# A nanobody against a DUF1492 domain protein

The target was a DUF1492 domain-containing protein from Lachnoanaerobaculum.

Target sequence: MNSAKAELMEVRRLCLKIYQLTREKEALLGITKKTSSNERVQTSAGNGGIEAVVVERERIQKNIDKTVSLYMNKRQQIIDRIHRTDKEAYIQVLYKRYIEGKKYEEMKREMHYEVSYLKKLHGKALNAYTNVMDKE

The site was mostly helical, with the target's Cys15, Ile18 and Tyr19 on one stretch, Ile64, Val68, Tyr71 and Met72 on another, and charged residues including Arg12, Glu26 and Lys103 nearby.

Starting nanobody: EVQLVESGGGLVQPGGSLRLSCTASGMDFLIYLIGWYRQAPGNQRELAATILFDGETPYADSVKGRFTISRDKNTVYLQMNSLKPEDTAVYYCHLFLISSSGSSRTYWGQGTQVTVSS

Predicted complex (target, then binder):
Amino acid sequence: MNSAKAELMEVRRLCLKIYQLTREKEALLGITKKTSSNERVQTSAGNGGIEAVVVERERIQKNIDKTVSLYMNKRQQIIDRIHRTDKEAYIQVLYKRYIEGKKYEEMKREMHYEVSYLKKLHGKALNAYTNVMDKE
Amino acid sequence: EVQLVESGGGLVQPGGSLRLSCTASGMDFLIYLIGWYRQAPGNQRELAATILFDGETPYADSVKGRFTISRDKNTVYLQMNSLKPEDTAVYYCHLFLISSSGSSRTYWGQGTQVTVSS
Repeated sequence: MNSAKAELMEVRRLCLKIYQLTREKEALLGITKKTSSNERVQTSAGNGGIEAVVVERERIQKNIDKTVSLYMNKRQQIIDRIHRTDKEAYIQVLYKRYIEGKKYEEMKREMHYEVSYLKKLHGKALNAYTNVMDKE
Repeated sequence: EVQLVESGGGLVQPGGSLRLSCTASGMDFLIYLIGWYRQAPGNQRELAATILFDGETPYADSVKGRFTISRDKNTVYLQMNSLKPEDTAVYYCHLFLISSSGSSRTYWGQGTQVTVSS
């Protein structure tokens, strides 16, 4: 995998991680109000009850916060590098693709280029991005 | 102050349609994760639909093909078609906001009841 593309995709990976952690955290809300279907509420169960759910939600929240910090730092690094490619077409392709998360068909409509040309431009933009990374 | 205003719930017969909306106010323009959760009485709160950072819109398997999530600036919509009794739940707008300064907050709407009954 091109190292520039791998770095640019890292922002998307961090966003997906935030999403997954958020889903896991919010899935625990139902557990605090429900015991097994065969039992009445067991609110006094130590680590298996309400206290354990609160602790686990806080553990997940700390991971969310850490991941958000990584995401914002990486996003800013990538945005700065994208701008240093210094050609407007490269900046637009990389920004729309990796920061705005747009697919080629959306970019075709917005930039008024054929998808085949956008793929070629994207490859050139990745090379320019790689040169920015190498000089740092 | 961030506020979420939900609307569009109600009572509908099976096979009917509803459109939920959630408008966020009092925030900057960086909204990264926004979606709809739902919770039926006695059940856990589950994701129904969300819009990811890359524009993908994952749906719970139980609603695929019937629900469509979309966003226009500060308003997110959930178009619910071909409604079934098992869709009966309180629907919550869920906003995970990352501000331009990098701080993050989670916001929930008050919930809107959707009831599907014959």

Numbering is sequential along each chain rather than following an antibody scheme. Each variant was made from the best design so far, the template. All structures and binding effects here, however plausible, were computed and not measured.

## 1. G55D, H94S and S100I

Predicted affinity following G55D, H94S and S100I turned out far lower. The original residues had only brushed the target: Gly55 in CDR2 at Gly101, His94 in CDR3 at Thr22 and Glu26, and Ser100 at Met72. The variant had no reliable pose, which such light contacts do not explain.

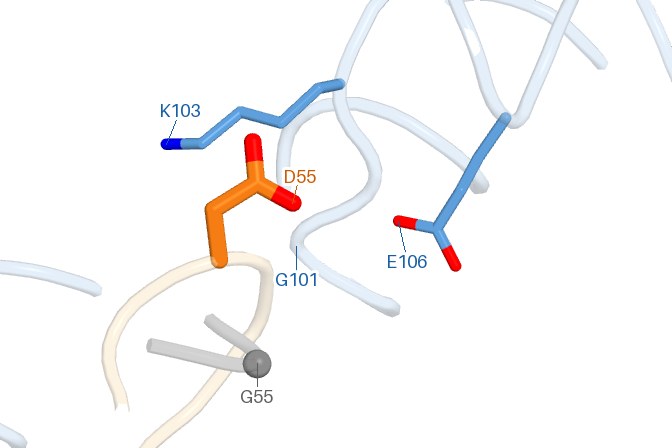
G55D on the earlier pose near target Gly101, Lys103 and Glu106, with the old side chain gray, the new orange and target residues blue. The close-ups each come from a single predicted structure, whose polar contacts are dashed; the text goes by what most predictions agree on, which may be fewer bonds.

## 2. Y32N, F53M and P58L

Versus the template, Y32N, F53M and P58L together were predicted to bind far worse. In CDR2, Phe53 had rested on the target's Cys15 and Pro58 on its Tyr19, while Tyr32 in CDR1 had no stable partner. No convincing pose emerged. Losing the rings may have mattered, but the edits could not be separated.

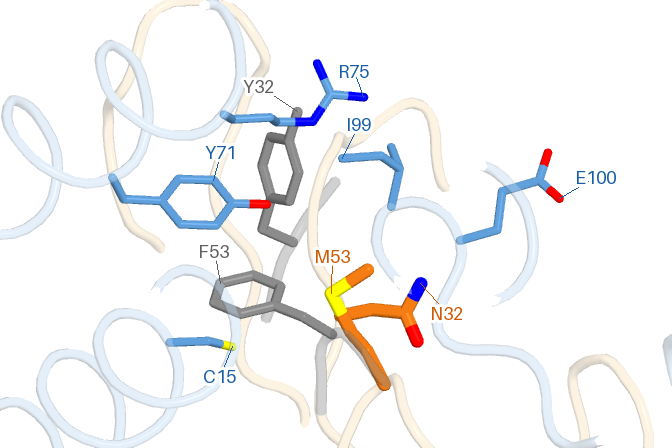
F53M and Y32N with target Cys15, Tyr71 and Arg75.

## 3. L33D, I98P and S104N

When L33D, I98P and S104N were introduced, the computed verdict for binding was severe impairment. Leu33 in CDR1 had lain against target Tyr19. In CDR3, Ile98 had covered target Val68, Tyr71 and Met72, with Ser104 also on Val68. The variant could not be placed confidently; a charge and a backbone-restricting proline probably suited these nonpolar surfaces poorly.

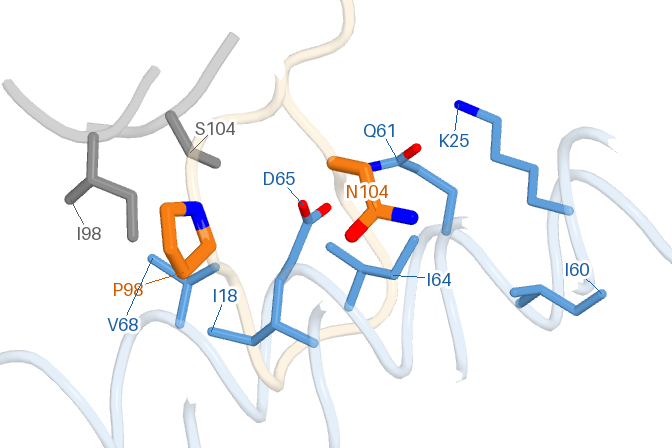
I98P and S104N on the earlier pose, near target Ile64, Asp65 and Val68.

## 4. T50L, G55R and F96S

The T50L, G55R and F96S variant was classed as strongly affinity-reducing in the prediction. Thr50 had met target Tyr19, Gly55 had grazed Gly101, and Phe96 in CDR3 had spanned the target's Ile18, Ile64 and Val68. The pose became uncertain. Serine could hardly cover that hydrophobic patch, though either companion edit might also have hurt.

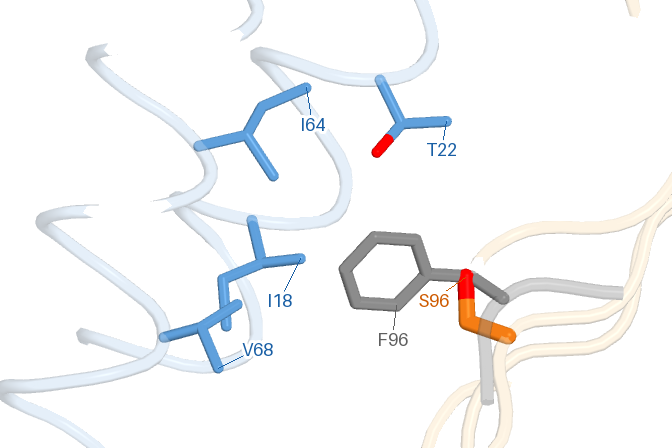
F96S on the earlier pose, facing target Ile18, Ile64 and Val68.

## 5. E56R

With E56R in the binder, predicted binding improved. Glu56 in CDR2 had formed a salt bridge with target Lys103. Arginine instead lay along target Arg12 and hydrogen-bonded to its backbone, apparently outweighing both the lost bridge and the nearness of two positive charges. This became the template.

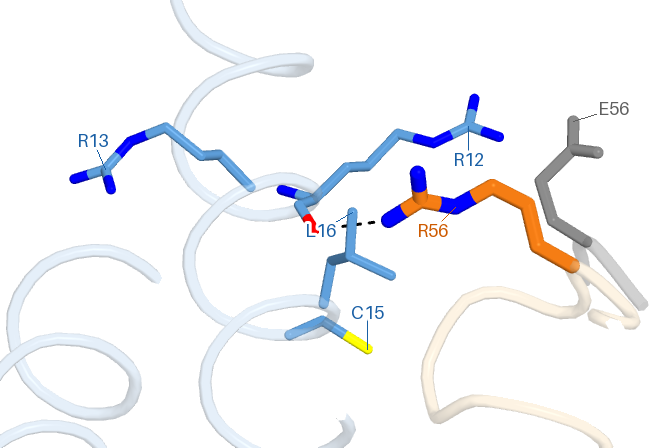
E56R, overlaid on the new pose, beside target Arg12, Cys15 and Leu16.

## 6. L33F, D54W and P58F

Modelled affinity following L33F, D54W and P58F came out far higher. Leu33 had no stable contact in this template, whereas Phe33 reached target Ile18, Tyr19 and Thr22. Asp54's salt bridge to target Arg12 gave way to tryptophan packing across Arg12, Cys15, Leu16 and Gly101. Phe58 added target Leu16 to proline's contact with Tyr19.

The pose shifted, the binder's Tyr32 met target Cys15 and Tyr71, and its Thr50 hydrogen-bonded to Tyr19. The larger rings probably buried more nonpolar surface, though none could be credited alone. All three were kept.

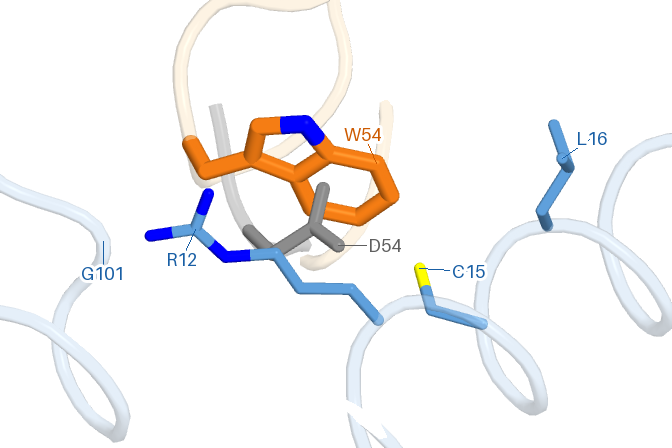
D54W with target Arg12, Cys15, Leu16 and Gly101.

## 7. D28P, L30I and W54D

Against the new template, D28P, L30I and W54D were expected to bind far worse. In CDR1, position 28 stayed clear of the target and position 30 still skimmed its Arg75. Asp54 kept only target Gly101 of tryptophan's partners and did not recover its salt bridge. The binder's Arg56 regained its hydrogen bond to the Arg12 backbone, evidently too little to compensate.

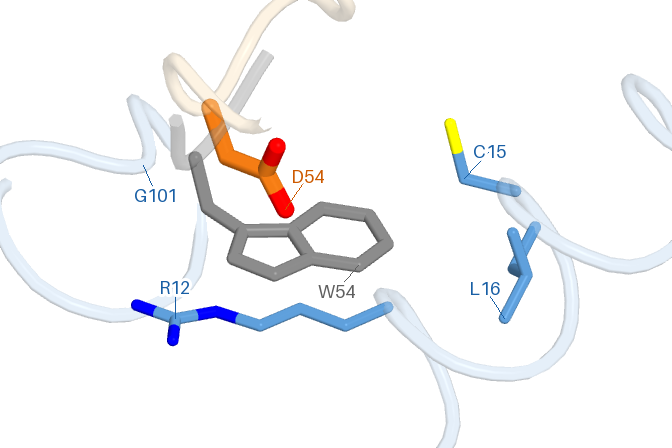
W54D with target Arg12, Cys15, Leu16 and Gly101.

## 8. L30I, W54D and L97I

Introducing L30I, W54D and L97I gave a forecast of greatly impaired binding. The contacts changed as in the previous variant, and position 97 in CDR3 had no lasting partner either way. The lost tryptophan packing was the likeliest cause, although both variants also shared L30I.

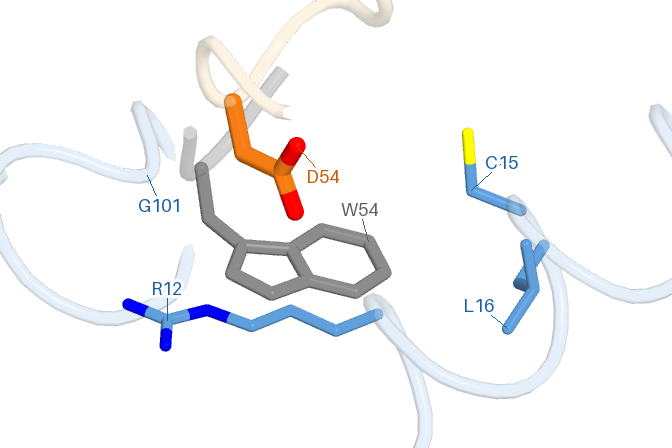
W54D beside target Arg12, Cys15, Leu16 and Gly101.

## 9. Y32L, L97I and R105K

The prediction classed Y32L, L97I and R105K together as affinity-enhancing. Leu32 retained tyrosine's contacts with target Cys15 and Tyr71 and added Ile18, suggesting that a branched aliphatic side chain fitted well there. CDR3 positions 97 and 105 made no steady contact before or after, though indirect effects were possible.

The binder's Leu30 also settled on target Met72 and Arg75, and its Leu52 on Cys15, while its Phe53 left target Glu100. All three edits entered the template.

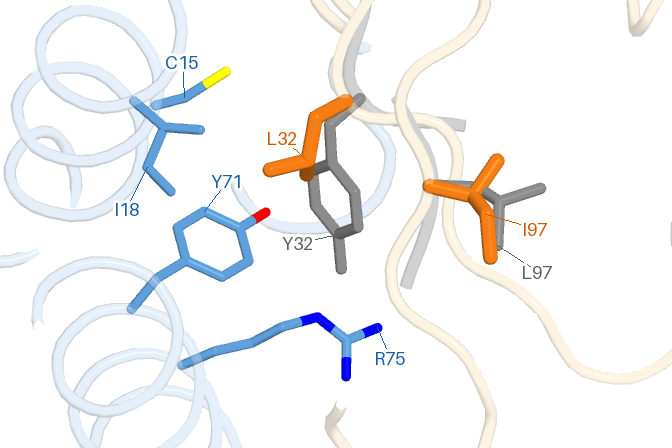
Y32L and L97I with target Cys15, Ile18, Tyr71 and Arg75.

## 10. T50W

With T50W, computed binding worsened sharply. Thr50 in CDR2 had both packed against target Tyr19 and hydrogen-bonded to it. Tryptophan held no stable contact, and framework Leu47 lost target Arg23. The indole was presumably too bulky to take the place of a small hydroxyl-bearing residue.

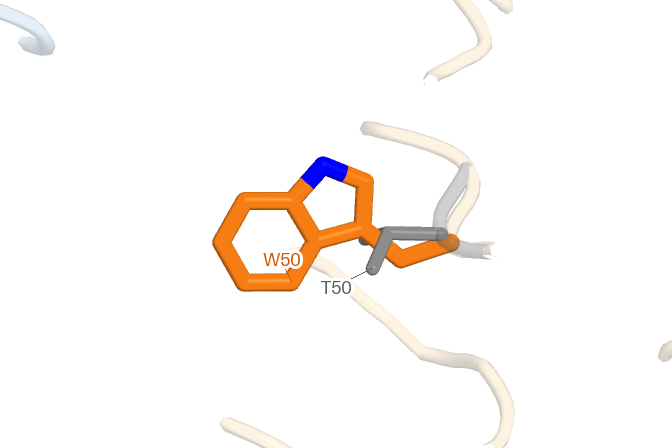
T50W overlaid on the new pose, with no target residue close enough to draw.

## 11. F53Y

Predicted affinity after F53Y was far lower. Phe53 had sat against the target's Cys15, Tyr71 and Gly101. The nanobody now took a different pose, with Tyr53 on target Thr22 and Glu26 and hydrogen-bonded to the latter. One added hydroxyl was enough, suggesting that the original niche had no room or partner for it.

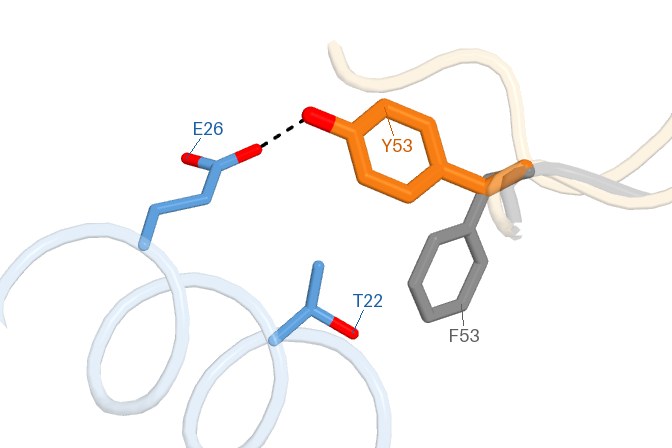
F53Y overlaid on the new pose, with target Thr22 and Glu26.

## 12. L52F, F53V and F58R

Compared with the template, L52F, F53V and F58R bound far worse in the model. Leu52 had covered target Cys15, Leu16 and Tyr19, and Phe58 the latter two. In an altered pose, neither replacement held a contact, and Val53 merely grazed target Thr22. Changing size and charge together probably dismantled CDR2's hydrophobic face.

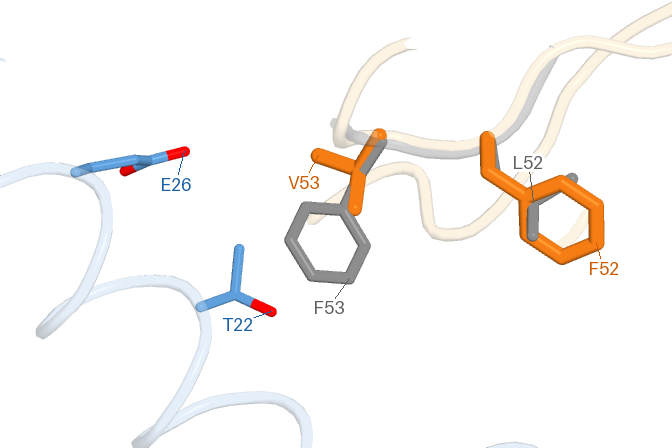
F53V and L52F overlaid on the new pose, near target Thr22 and Glu26.

## 13. L52I, F53H and F96W

Once L52I, F53H and F96W were introduced, the predicted verdict was impairment. Ile52 kept only target Tyr19, and the smaller, more polar His53 made just glancing contacts around phenylalanine's niche. Trp96 retained target Ile18 and Ile64 but exchanged Val68 for Thr22. The binder's Ser104 also left Val68. A new hydrogen bond from framework Tyr37 to target Glu26 seemingly could not offset the looser packing.

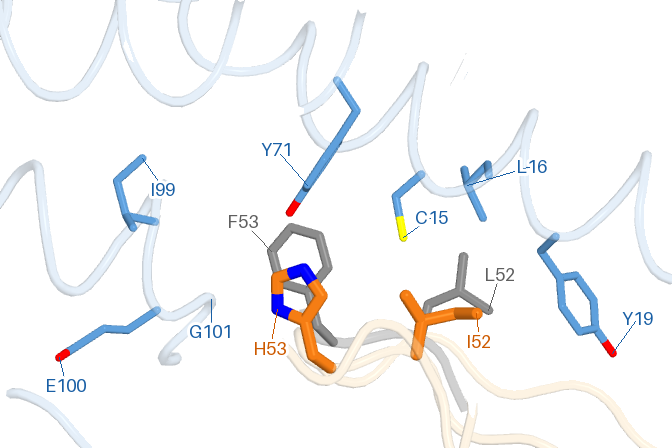
F53H and L52I with target Cys15, Leu16, Tyr19 and Tyr71.

## 14. F33T, W54E and H94I

The F33T, W54E and H94I variant ranked as strongly affinity-reducing in the calculation. Phe33 and Trp54 had together covered the target helix from Arg12 to Thr22. In a different pose, Thr33 only brushed target Met72 and Glu54 its Asp65, while Ile94 lost histidine's faint touch on Thr22. Polar replacements probably could not supply the rings' broad packing.

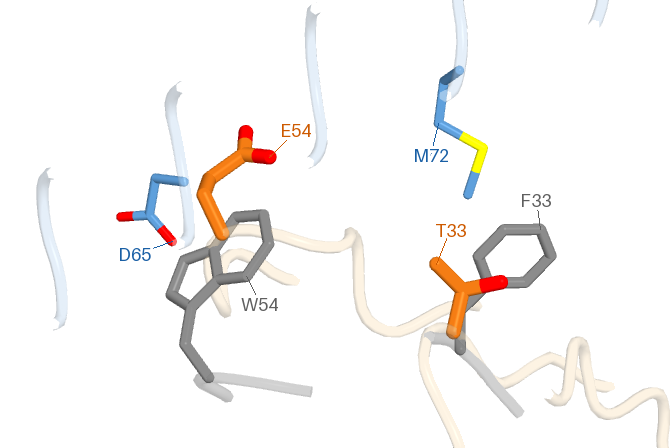
W54E and F33T overlaid on the new pose, near target Asp65 and Met72.

## 15. L32T, F53W and F58K

With L32T, F53W and F58K, expected binding worsened greatly. The pose changed: Thr32 lost leucine's hold on target Cys15, Ile18 and Tyr71, Lys58 lost phenylalanine's on Leu16 and Tyr19, and Trp53 moved to target Ile18 and Thr22. Added polarity or an oversized ring could each have contributed.

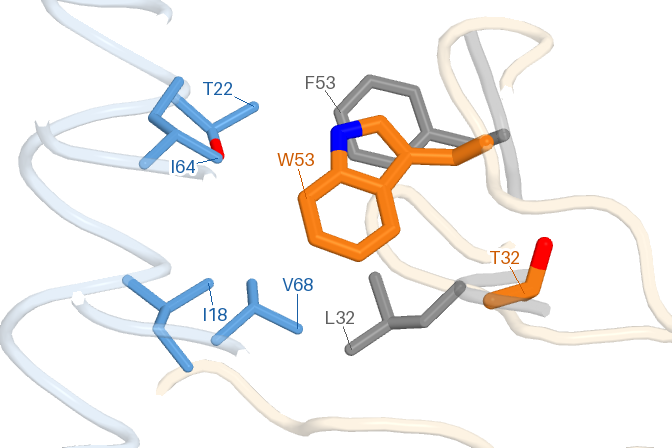
F53W and L32T overlaid on the new pose, with target Ile18, Thr22, Ile64 and Val68.

## 16. T50A

Computed affinity following T50A turned out far lower. Alanine provided neither the hydrogen bond nor the packing on target Tyr19, and the nanobody bound in another pose. Since both shrinking and enlarging this residue were costly, threonine's size and hydroxyl probably mattered together.

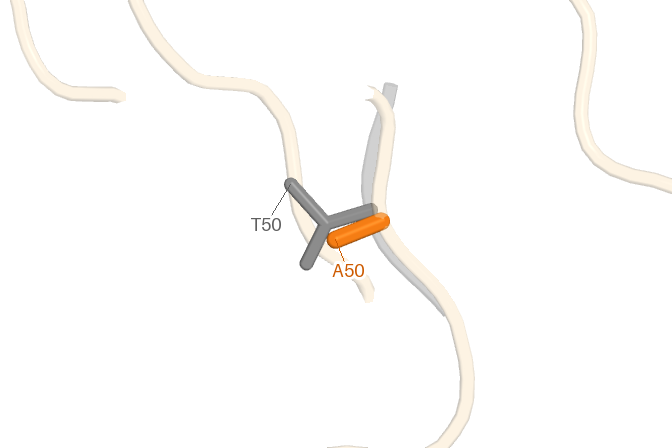
T50A overlaid on the new pose, with no target residue close enough to draw.

## What the target wants

The best design was variant 9, carrying Y32L, L33F, D54W, E56R, P58F, L97I and R105K. It had a confidently modelled interface and was predicted to bind far better than the start.

Final nanobody: EVQLVESGGGLVQPGGSLRLSCTASGMDFLILFIGWYRQAPGNQRELAATILFWGRTFYADSVKGRFTISRDKNTVYLQMNSLKPEDTAVYYCHLFIISSSGSSKTYWGQGTQVTVSS

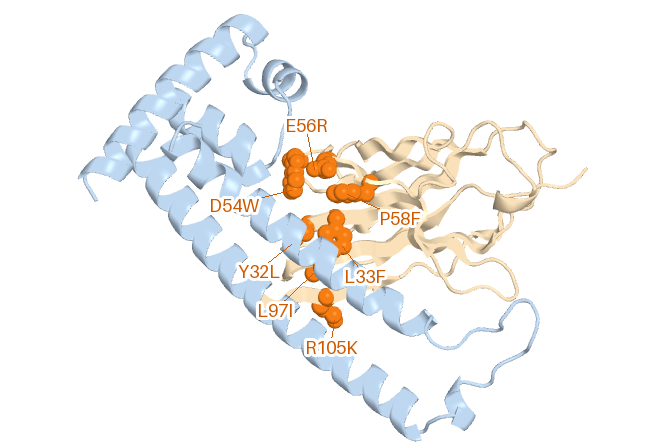
The final complex, with the target pale blue, the binder pale orange and side chains differing from the start as orange spheres.

The predictions favored broad hydrophobic coverage of the target's Cys15, Leu16, Ile18 and Tyr19, using aromatic rings at binder positions 33, 54 and 58 and leucines at 32 and 52. The binder's Phe96 and Ile98 extended that coverage over the helix bearing target Val68. Arginine was preferred to glutamate at binder position 56, although it was not among the final interface's main contacts.

The clearest requirements, supported by single edits, were threonine at binder position 50, hydrogen-bonded to target Tyr19, and phenylalanine at 53, against target Cys15, Tyr71 and Gly101. The predictions argued against resizing Thr50, adding even a hydroxyl to Phe53, or putting charged or small polar side chains in the hydrophobic face, though that last lesson came from combined edits.